The target is the phosphoribosylformylglycinamidine synthase subunit PurS from Thermoplasmata: MLKAKVEVRLKKGVVDPEGKNITKALHLLHFNEVKEVKVAKVFEIFIADEKKEEAMKKVDEMCKKLLANPVINEYSISIEEIHD

The starting binder is a nanobody, numbered sequentially along its chain: QVQLVESGGGVVQTGDSLMLSCTVSGHISDSSVKGWFRQTPRKQREFVAAILSLSDKIIYGNSVKGRFTVSRDNAKNMVYLRMNSLKPEDTAVYFCAVREWSSLTPESMADADYWGQGTQVTVSS

Folding the sequences together gives this model.
Amino acid sequence: MLKAKVEVRLKKGVVDPEGKNITKALHLLHFNEVKEVKVAKVFEIFIADEKKEEAMKKVDEMCKKLLANPVINEYSISIEEIHD
Amino acid sequence: QVQLVESGGGVVQTGDSLMLSCTVSGHISDSSVKGWFRQTPRKQREFVAAILSLSDKIIYGNSVKGRFTVSRDNAKNMVYLRMNSLKPEDTAVYFCAVREWSSLTPESMADADYWGQGTQVTVSS
């Protein structure tokens, strides 16, 4: 079985309203040392009956078609074999 | 830790070809972008070429289009730069760079996560 870890984040320069609101809330909770919060999504995708090279291609397509918006996002994919 | 080691630099004549190699050791994302920059003492670091690990999507700097070819070997975790029709203007220290994120632009590669030590290429007249 393969496990694909996909991290999706905003590209540099794209506004992160959720991160900005979290920063404000943390300041209200007295964490004034916080400079910035940036929000990302992590997907753990479990793939059966596939070789790593083919899984890499399929996961990249999942990112392009669903998991990320290529205009505002960038993503990182790491695939490992896990014990069945 | 991730380390990048360039090799294949040297002294060549105008019109010659040369191939640079970069070995990437350590764990990096499978979606990495691998590429090359070059630096002369009088100029800012210049983007040369980059290639995605997951596809054959490639970008080249304007000054090297048609003369240089970037390629990769994912099994060996290597990236290559084949430099043809070399000119004295190509004389520089060439740096390997790796970015663990999917964006493929000269600007994104300038913000690479890992950089090599560089290899000197000298092109004589």

All structures and changes in binding described here are computed predictions, not measurements.

Problem: Is the effect of the binder mutations S31Y and S103Y on affinity positive, negative, or null?

Solution: Negative, by prediction. In the starting design, our current lead, S31 in CDR1 rests against target S76 and hydrogen-bonds to the I77 backbone, while S103 in CDR3 hydrogen-bonds to target E74. The double mutant has no reliable pose, so neither tyrosine can be singled out.

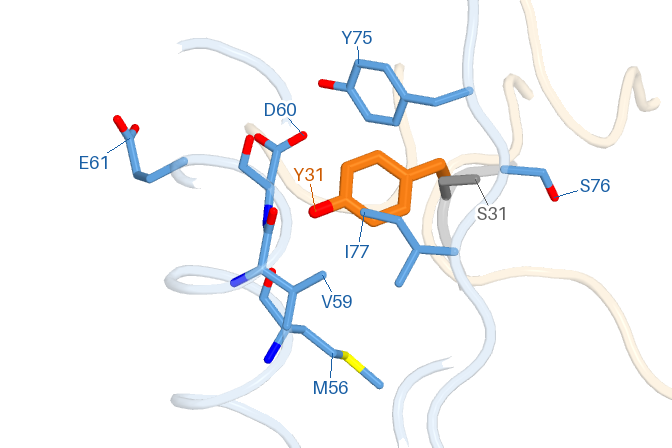
S31Y near target M56, D60, Y75 and I77, with the old side chain gray, the new one orange and target residues blue. Here and below, any dashes link polar atoms that lie close in one sampled model; some don't hold up in repeat predictions, and the text doesn't count them.

Problem: Do R99E and S103I cost us anything in binding to the target?

Solution: Yes, predicted binding drops. Binder R99 forms a salt bridge with target E74, despite lying near the positive target R9. Reversing its charge and removing the S103 hydroxyl may deprive E74 of both polar partners.

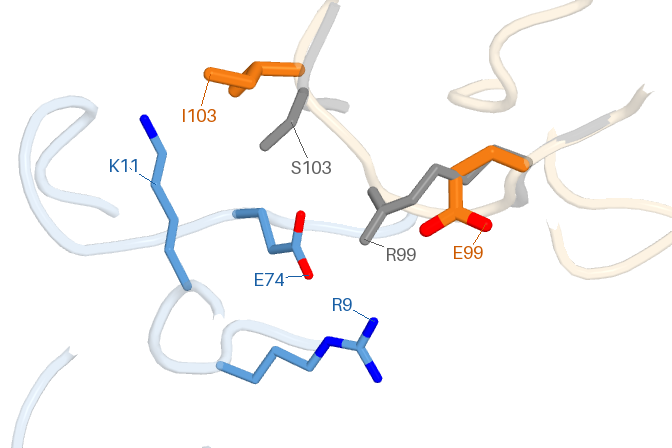
R99E and S103I beside target R9, K11 and E74.

Problem: Could S31D and E100D give the binder a tighter hold on the target?

Solution: No, a looser hold is expected. Binder S31 bonds to target I77, and binder E100 uses its backbone to bond to target S76. Aspartate could in principle preserve backbone bonds, so the cause is unclear.

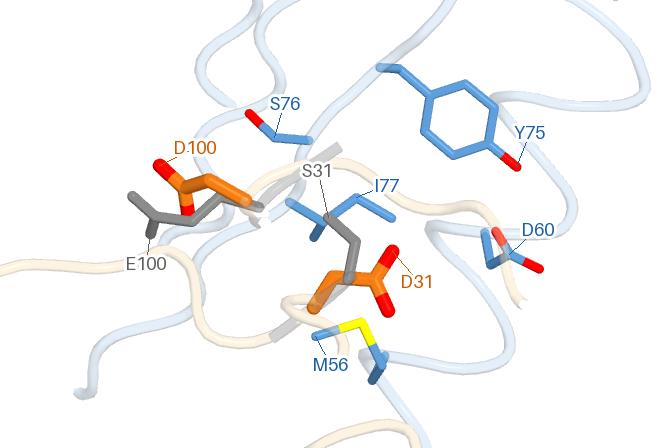
S31D and E100D with target D60, S76 and I77.

Problem: Do W101F and S102P affect how the binder binds the target?

Solution: They seem to: modelled binding weakens. Binder W101 lies across target E7, R9 and E74 through S76, while binder S102 pairs backbones with target Y75. Phenylalanine offers less surface and proline lacks a backbone NH, so either could undermine this patch.

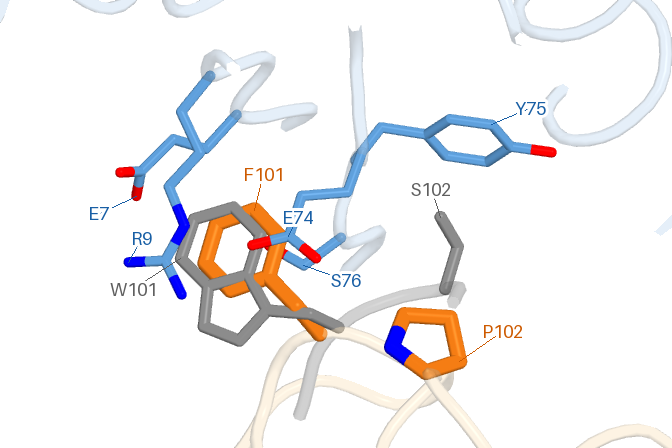
W101F and S102P against target E7, R9 and Y75.

Problem: Is the effect of D30E with S31G positive, negative, or null?

Solution: Negative for computed affinity. Binder D30 forms a salt bridge with target K52 and hydrogen-bonds to the target backbone at I77 and I79. A longer acid beside a flexible glycine may disturb that geometry.

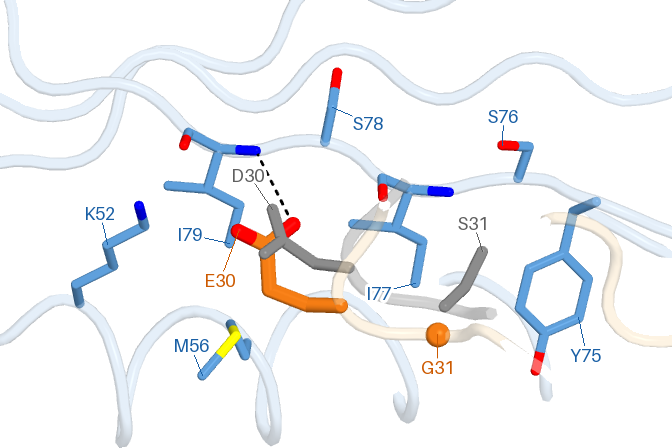
D30E and S31G near target K52, I77 and I79.

Problem: Do D30T and S103G cost us any binding?

Solution: No cost; predicted binding holds, and the current lead stays. Binder T30 touches target I77 but lacks the aspartate's salt bridge and hydrogen bonds. G103 lets go of target E74, and binder S31 loses its packing against I77. The contacts do not explain why these losses are tolerated.

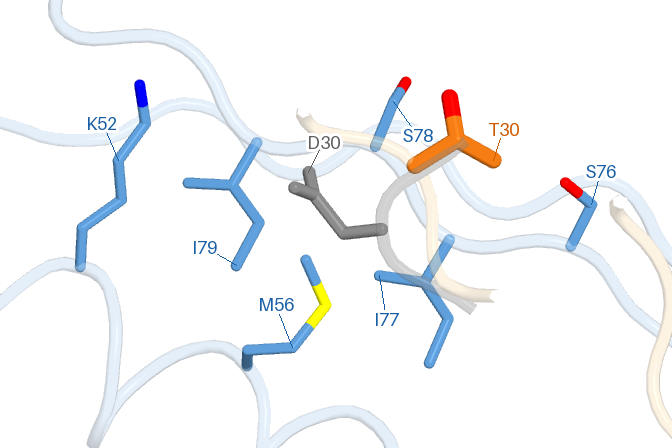
D30T beside target K52, M56 and I77.

Problem: Could S29R and L54Q tighten the binder's hold?

Solution: No, the modelled hold stays similar, and neither is kept. Binder S29 only grazes the target, whereas R29 forms a salt bridge with target E7 and a hydrogen bond with S76. In CDR2, Q54 keeps the leucine's contacts with target M56 and D60 and adds a hydrogen bond to D60. These new bonds may merely repay the cost of shedding water.

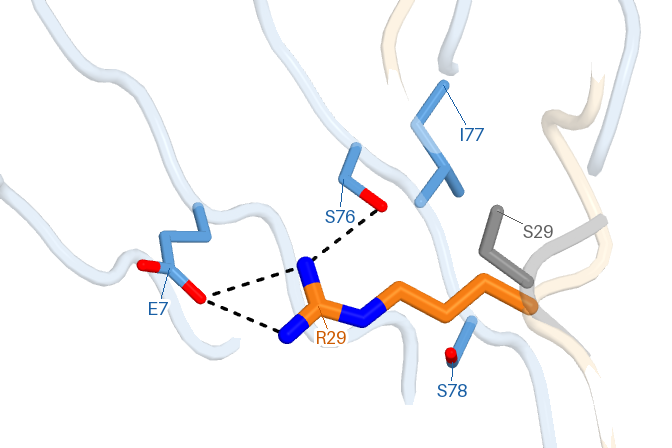
S29R with target E7 and S76.

Problem: Do S102W and S103N affect binding?

Solution: They seem to: predicted binding weakens. The two binder serines fit closely against target Y75 and E74. A bulky tryptophan might disrupt the backbone pairing there, though no dependable structure shows this.

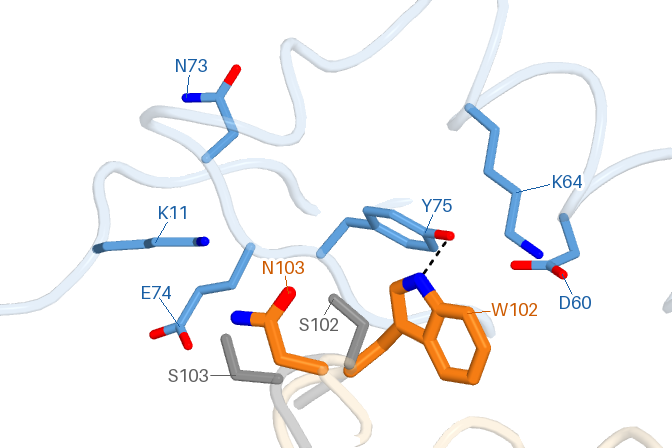
S102W and S103N near target K64, E74 and Y75.

Problem: Is the effect of S29L with S103Y on affinity positive, negative, or null?

Solution: Negative, in the model. Leucine replaces a serine that only brushes target S76 through S78, and tyrosine replaces a hydrogen-bond partner of target E74. The new side chains cannot be placed with confidence, leaving the cause open.

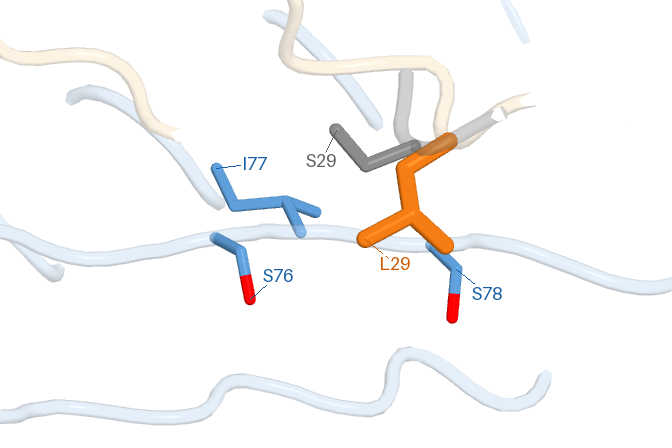
S29L alongside target S76, I77 and S78.

Problem: Do S31Y, K34R and S103Y together cost us anything?

Solution: Yes, computed binding falls. Both serines again give way to tyrosines at the target's E74 to I77 strand, while binder K34 has no lasting target contact to begin with. Adding K34R does not rescue the pair.

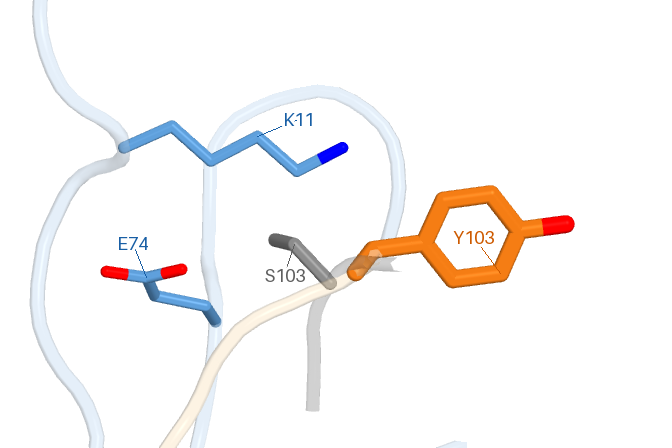
S103Y beside target K11 and E74.

Problem: Could S29D and R99K give a tighter hold?

Solution: No, the predicted hold is looser. Lysine keeps the positive charge but may reach target E74 less well than arginine does. The aspartate also puts a negative charge where binder S29 makes only faint contact, and the two effects cannot be separated.

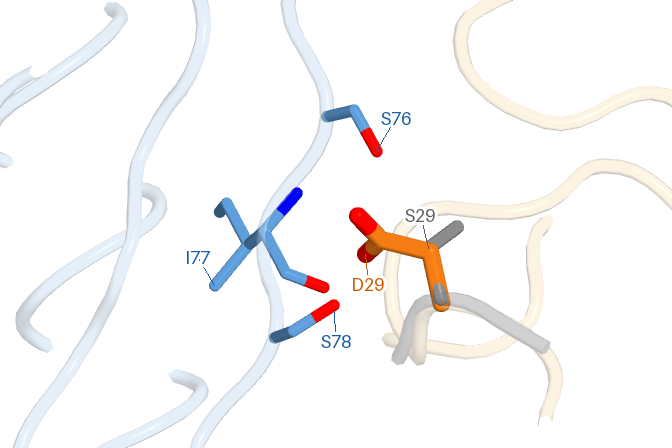
S29D next to target S76, I77 and S78.

Problem: Do L54D and D111E change how the binder binds?

Solution: Apparently so: binding is expected to weaken. Binder L54 leans on target M56 and D60, while binder D111 scarcely reaches target K12. Since neutral glutamine is tolerated at 54 in an earlier design, repulsion between D54 and target D60 is a plausible cause.

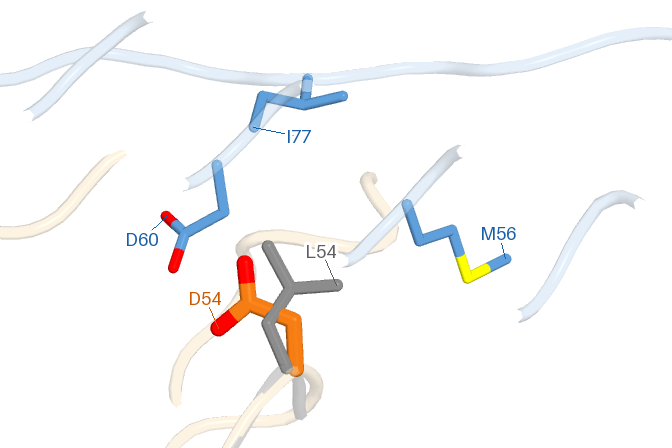
L54D near target M56 and D60.

Problem: Is the effect of H27N with S31Y positive, negative, or null?

Solution: Negative for predicted affinity, so the starting design remains the current lead. Binder H27 only skims target S78, whereas S31 bonds to target I77. With no trustworthy pose for the mutant, we cannot tell what replaces those contacts.

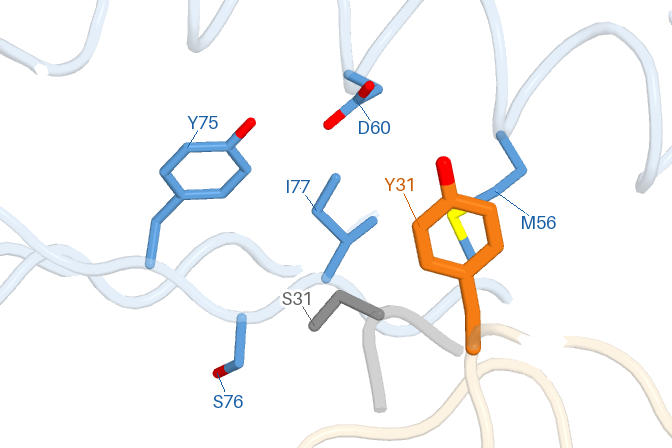
S31Y among target M56, D60, Y75 and I77.

Problem: Do S29N, S31Y and S55G cost us anything in binding?

Solution: No, the design gains predicted binding and becomes the current lead. Binder Y31 gives up the serine's hydrogen bonds to target I77, but nestles against target M56, D60, Y75 and I77 and hydrogen-bonds to D60. An aromatic ring tipped with a hydroxyl suits this largely nonpolar patch with an acid at its edge.

Nearby, binder L54 gains contact with target K57, while binder D30 loses its contact with M56 and its bonds to the target backbone. N29 still only grazes the target, and position 55 makes no steady contact before or after. Yet earlier designs carrying S31Y fare worse, so any benefit from the tyrosine appears to depend on the accompanying mutations.

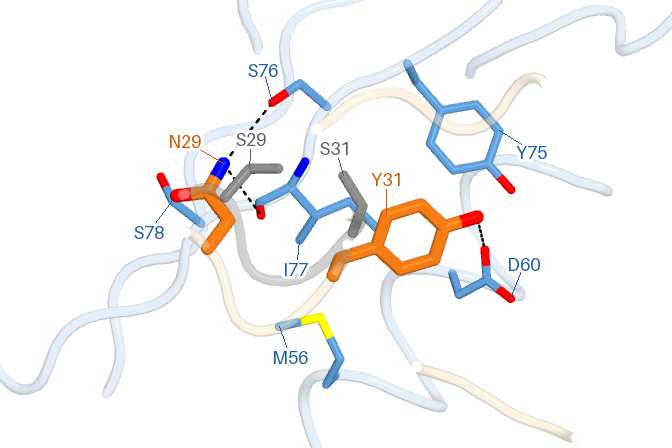
S31Y and S29N with target M56, D60, Y75 and S76.

Problem: Could S32N and S103Y give the current lead a tighter hold?

Solution: Yes, a tighter hold is predicted, and both carry forward. Binder Y103 trades the serine's hydrogen bond to target E74 for a broader surface against both K11 and E74, whose side-chain carbons can support a ring. Position 32 stays out of steady contact, and binder N29 settles against target I77. S103Y appears in losing designs made from the starting sequence, so the remodelled CDR1 may be what lets it fit.

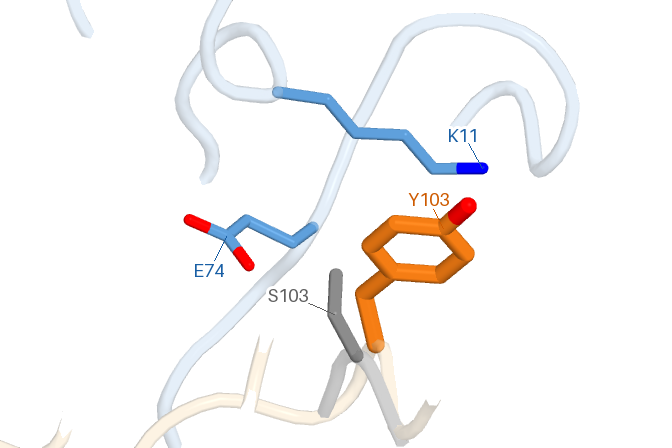
S103Y with target K11 and E74.

Problem: Do Y31K, L54P and R99K affect binding?

Solution: They seem to: modelled binding weakens sharply, and no convincing pose emerges. The design removes the Y31 ring from its patch, replaces the leucine touching target K57 and D60, and alters the salt-bridge partner of target E74. Any of these changes could contribute.

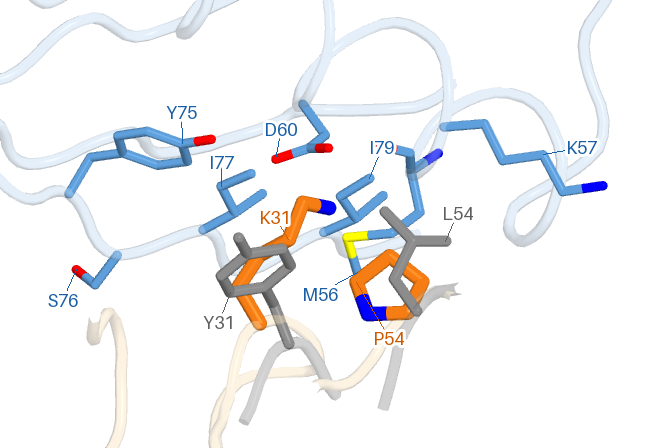
Y31K and L54P near target M56, K57, D60 and Y75.

Problem: Is the effect of V33A with E100L on affinity positive, negative, or null?

Solution: Positive, by prediction, making this the current lead. Binder E100 only brushes the target in the preceding lead, whereas L100 hydrogen-bonds through its backbone to target S76. Position 33 has no steady contact either way. Binder D56 gains a salt bridge to target K64, though it also nears the like-charged D60, and binder N29, Y31 and L54 each lose some packing. The benefit may come from a shift in how the loops sit.

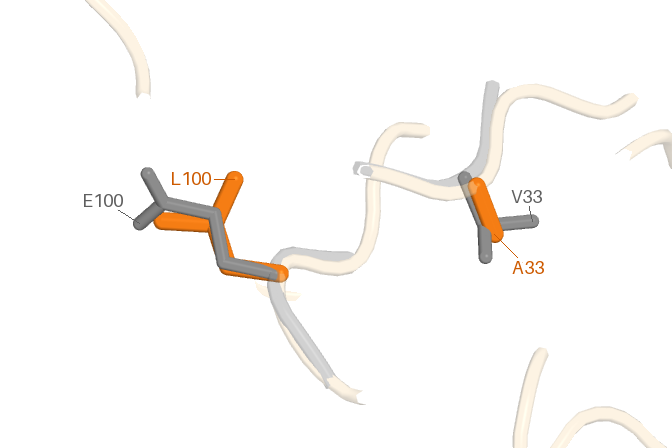
E100L and V33A, with no target residue close enough to be drawn.

Problem: Do Y31F and S102L cost us anything in binding?

Solution: Yes, a great deal of predicted binding is lost. Binder F31 touches only target M56, losing the hydrogen bond to D60 and the contacts with Y75 and I77. Binder L102 keeps its backbone pairing with target Y75 and reaches I77, but lacks the serine's extra hydrogen bond. Binder L54 shifts from target D60 to M56, and the salt bridge to target K64 disappears. One or both missing hydroxyls probably matter.

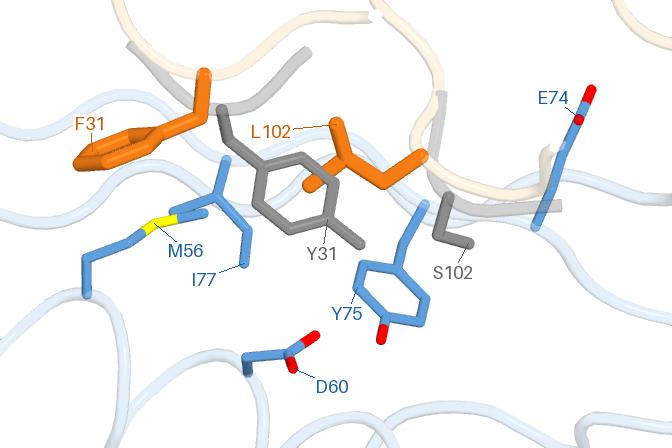
Y31F and S102L among target M56, D60, Y75 and I77.

The best design carries S29N, S31Y, S32N, V33A, S55G, E100L and S103Y, has a confidently modelled interface, and is predicted to bind far better than the start: QVQLVESGGGVVQTGDSLMLSCTVSGHINDYNAKGWFRQTPRKQREFVAAILSLGDKIIYGNSVKGRFTVSRDNAKNMVYLRMNSLKPEDTAVYFCAVRLWSYLTPESMADADYWGQGTQVTVSS

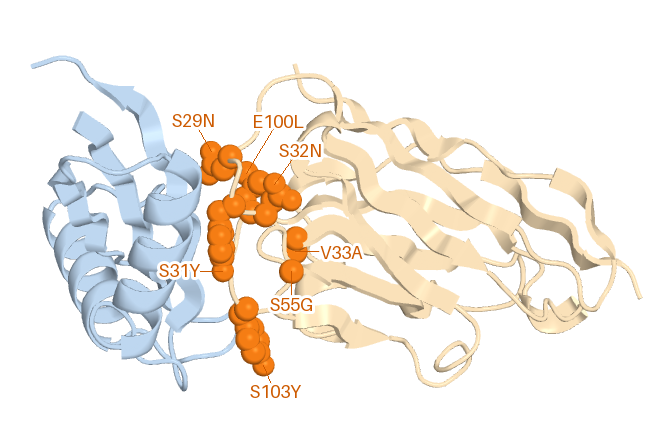
The whole final complex, with the target pale blue, the binder pale orange and side chains that differ from the start as orange spheres.

The predictions favor a binder that grips the target's E74 to I77 strand together with the neighboring helix. Along the strand, they favor a broad tryptophan at binder position 101, a serine at 102 that bonds to the backbone of target Y75, and an arginine at 99 paired with target E74. Binder N29 and the backbone of L100 hydrogen-bond to target S76, while binder Y103 covers target K11 and E74.

Toward the helix, they favor a tyrosine at 31, with its ring against target M56, Y75 and I77 and its hydroxyl on D60, and an uncharged side chain at 54. Acids at binder positions 30 and 56 meet target K52 and K64, although the first appears dispensable in the starting design.

The changes to avoid, each seen only in combination, are proline at 54 or 102, an acid at 54, a smaller ring at 101, bulk at 102, and replacement of R99 or Y31. The tyrosines at 31 and 103 are favored only in certain company, so they are best carried along with the mutations that surround them.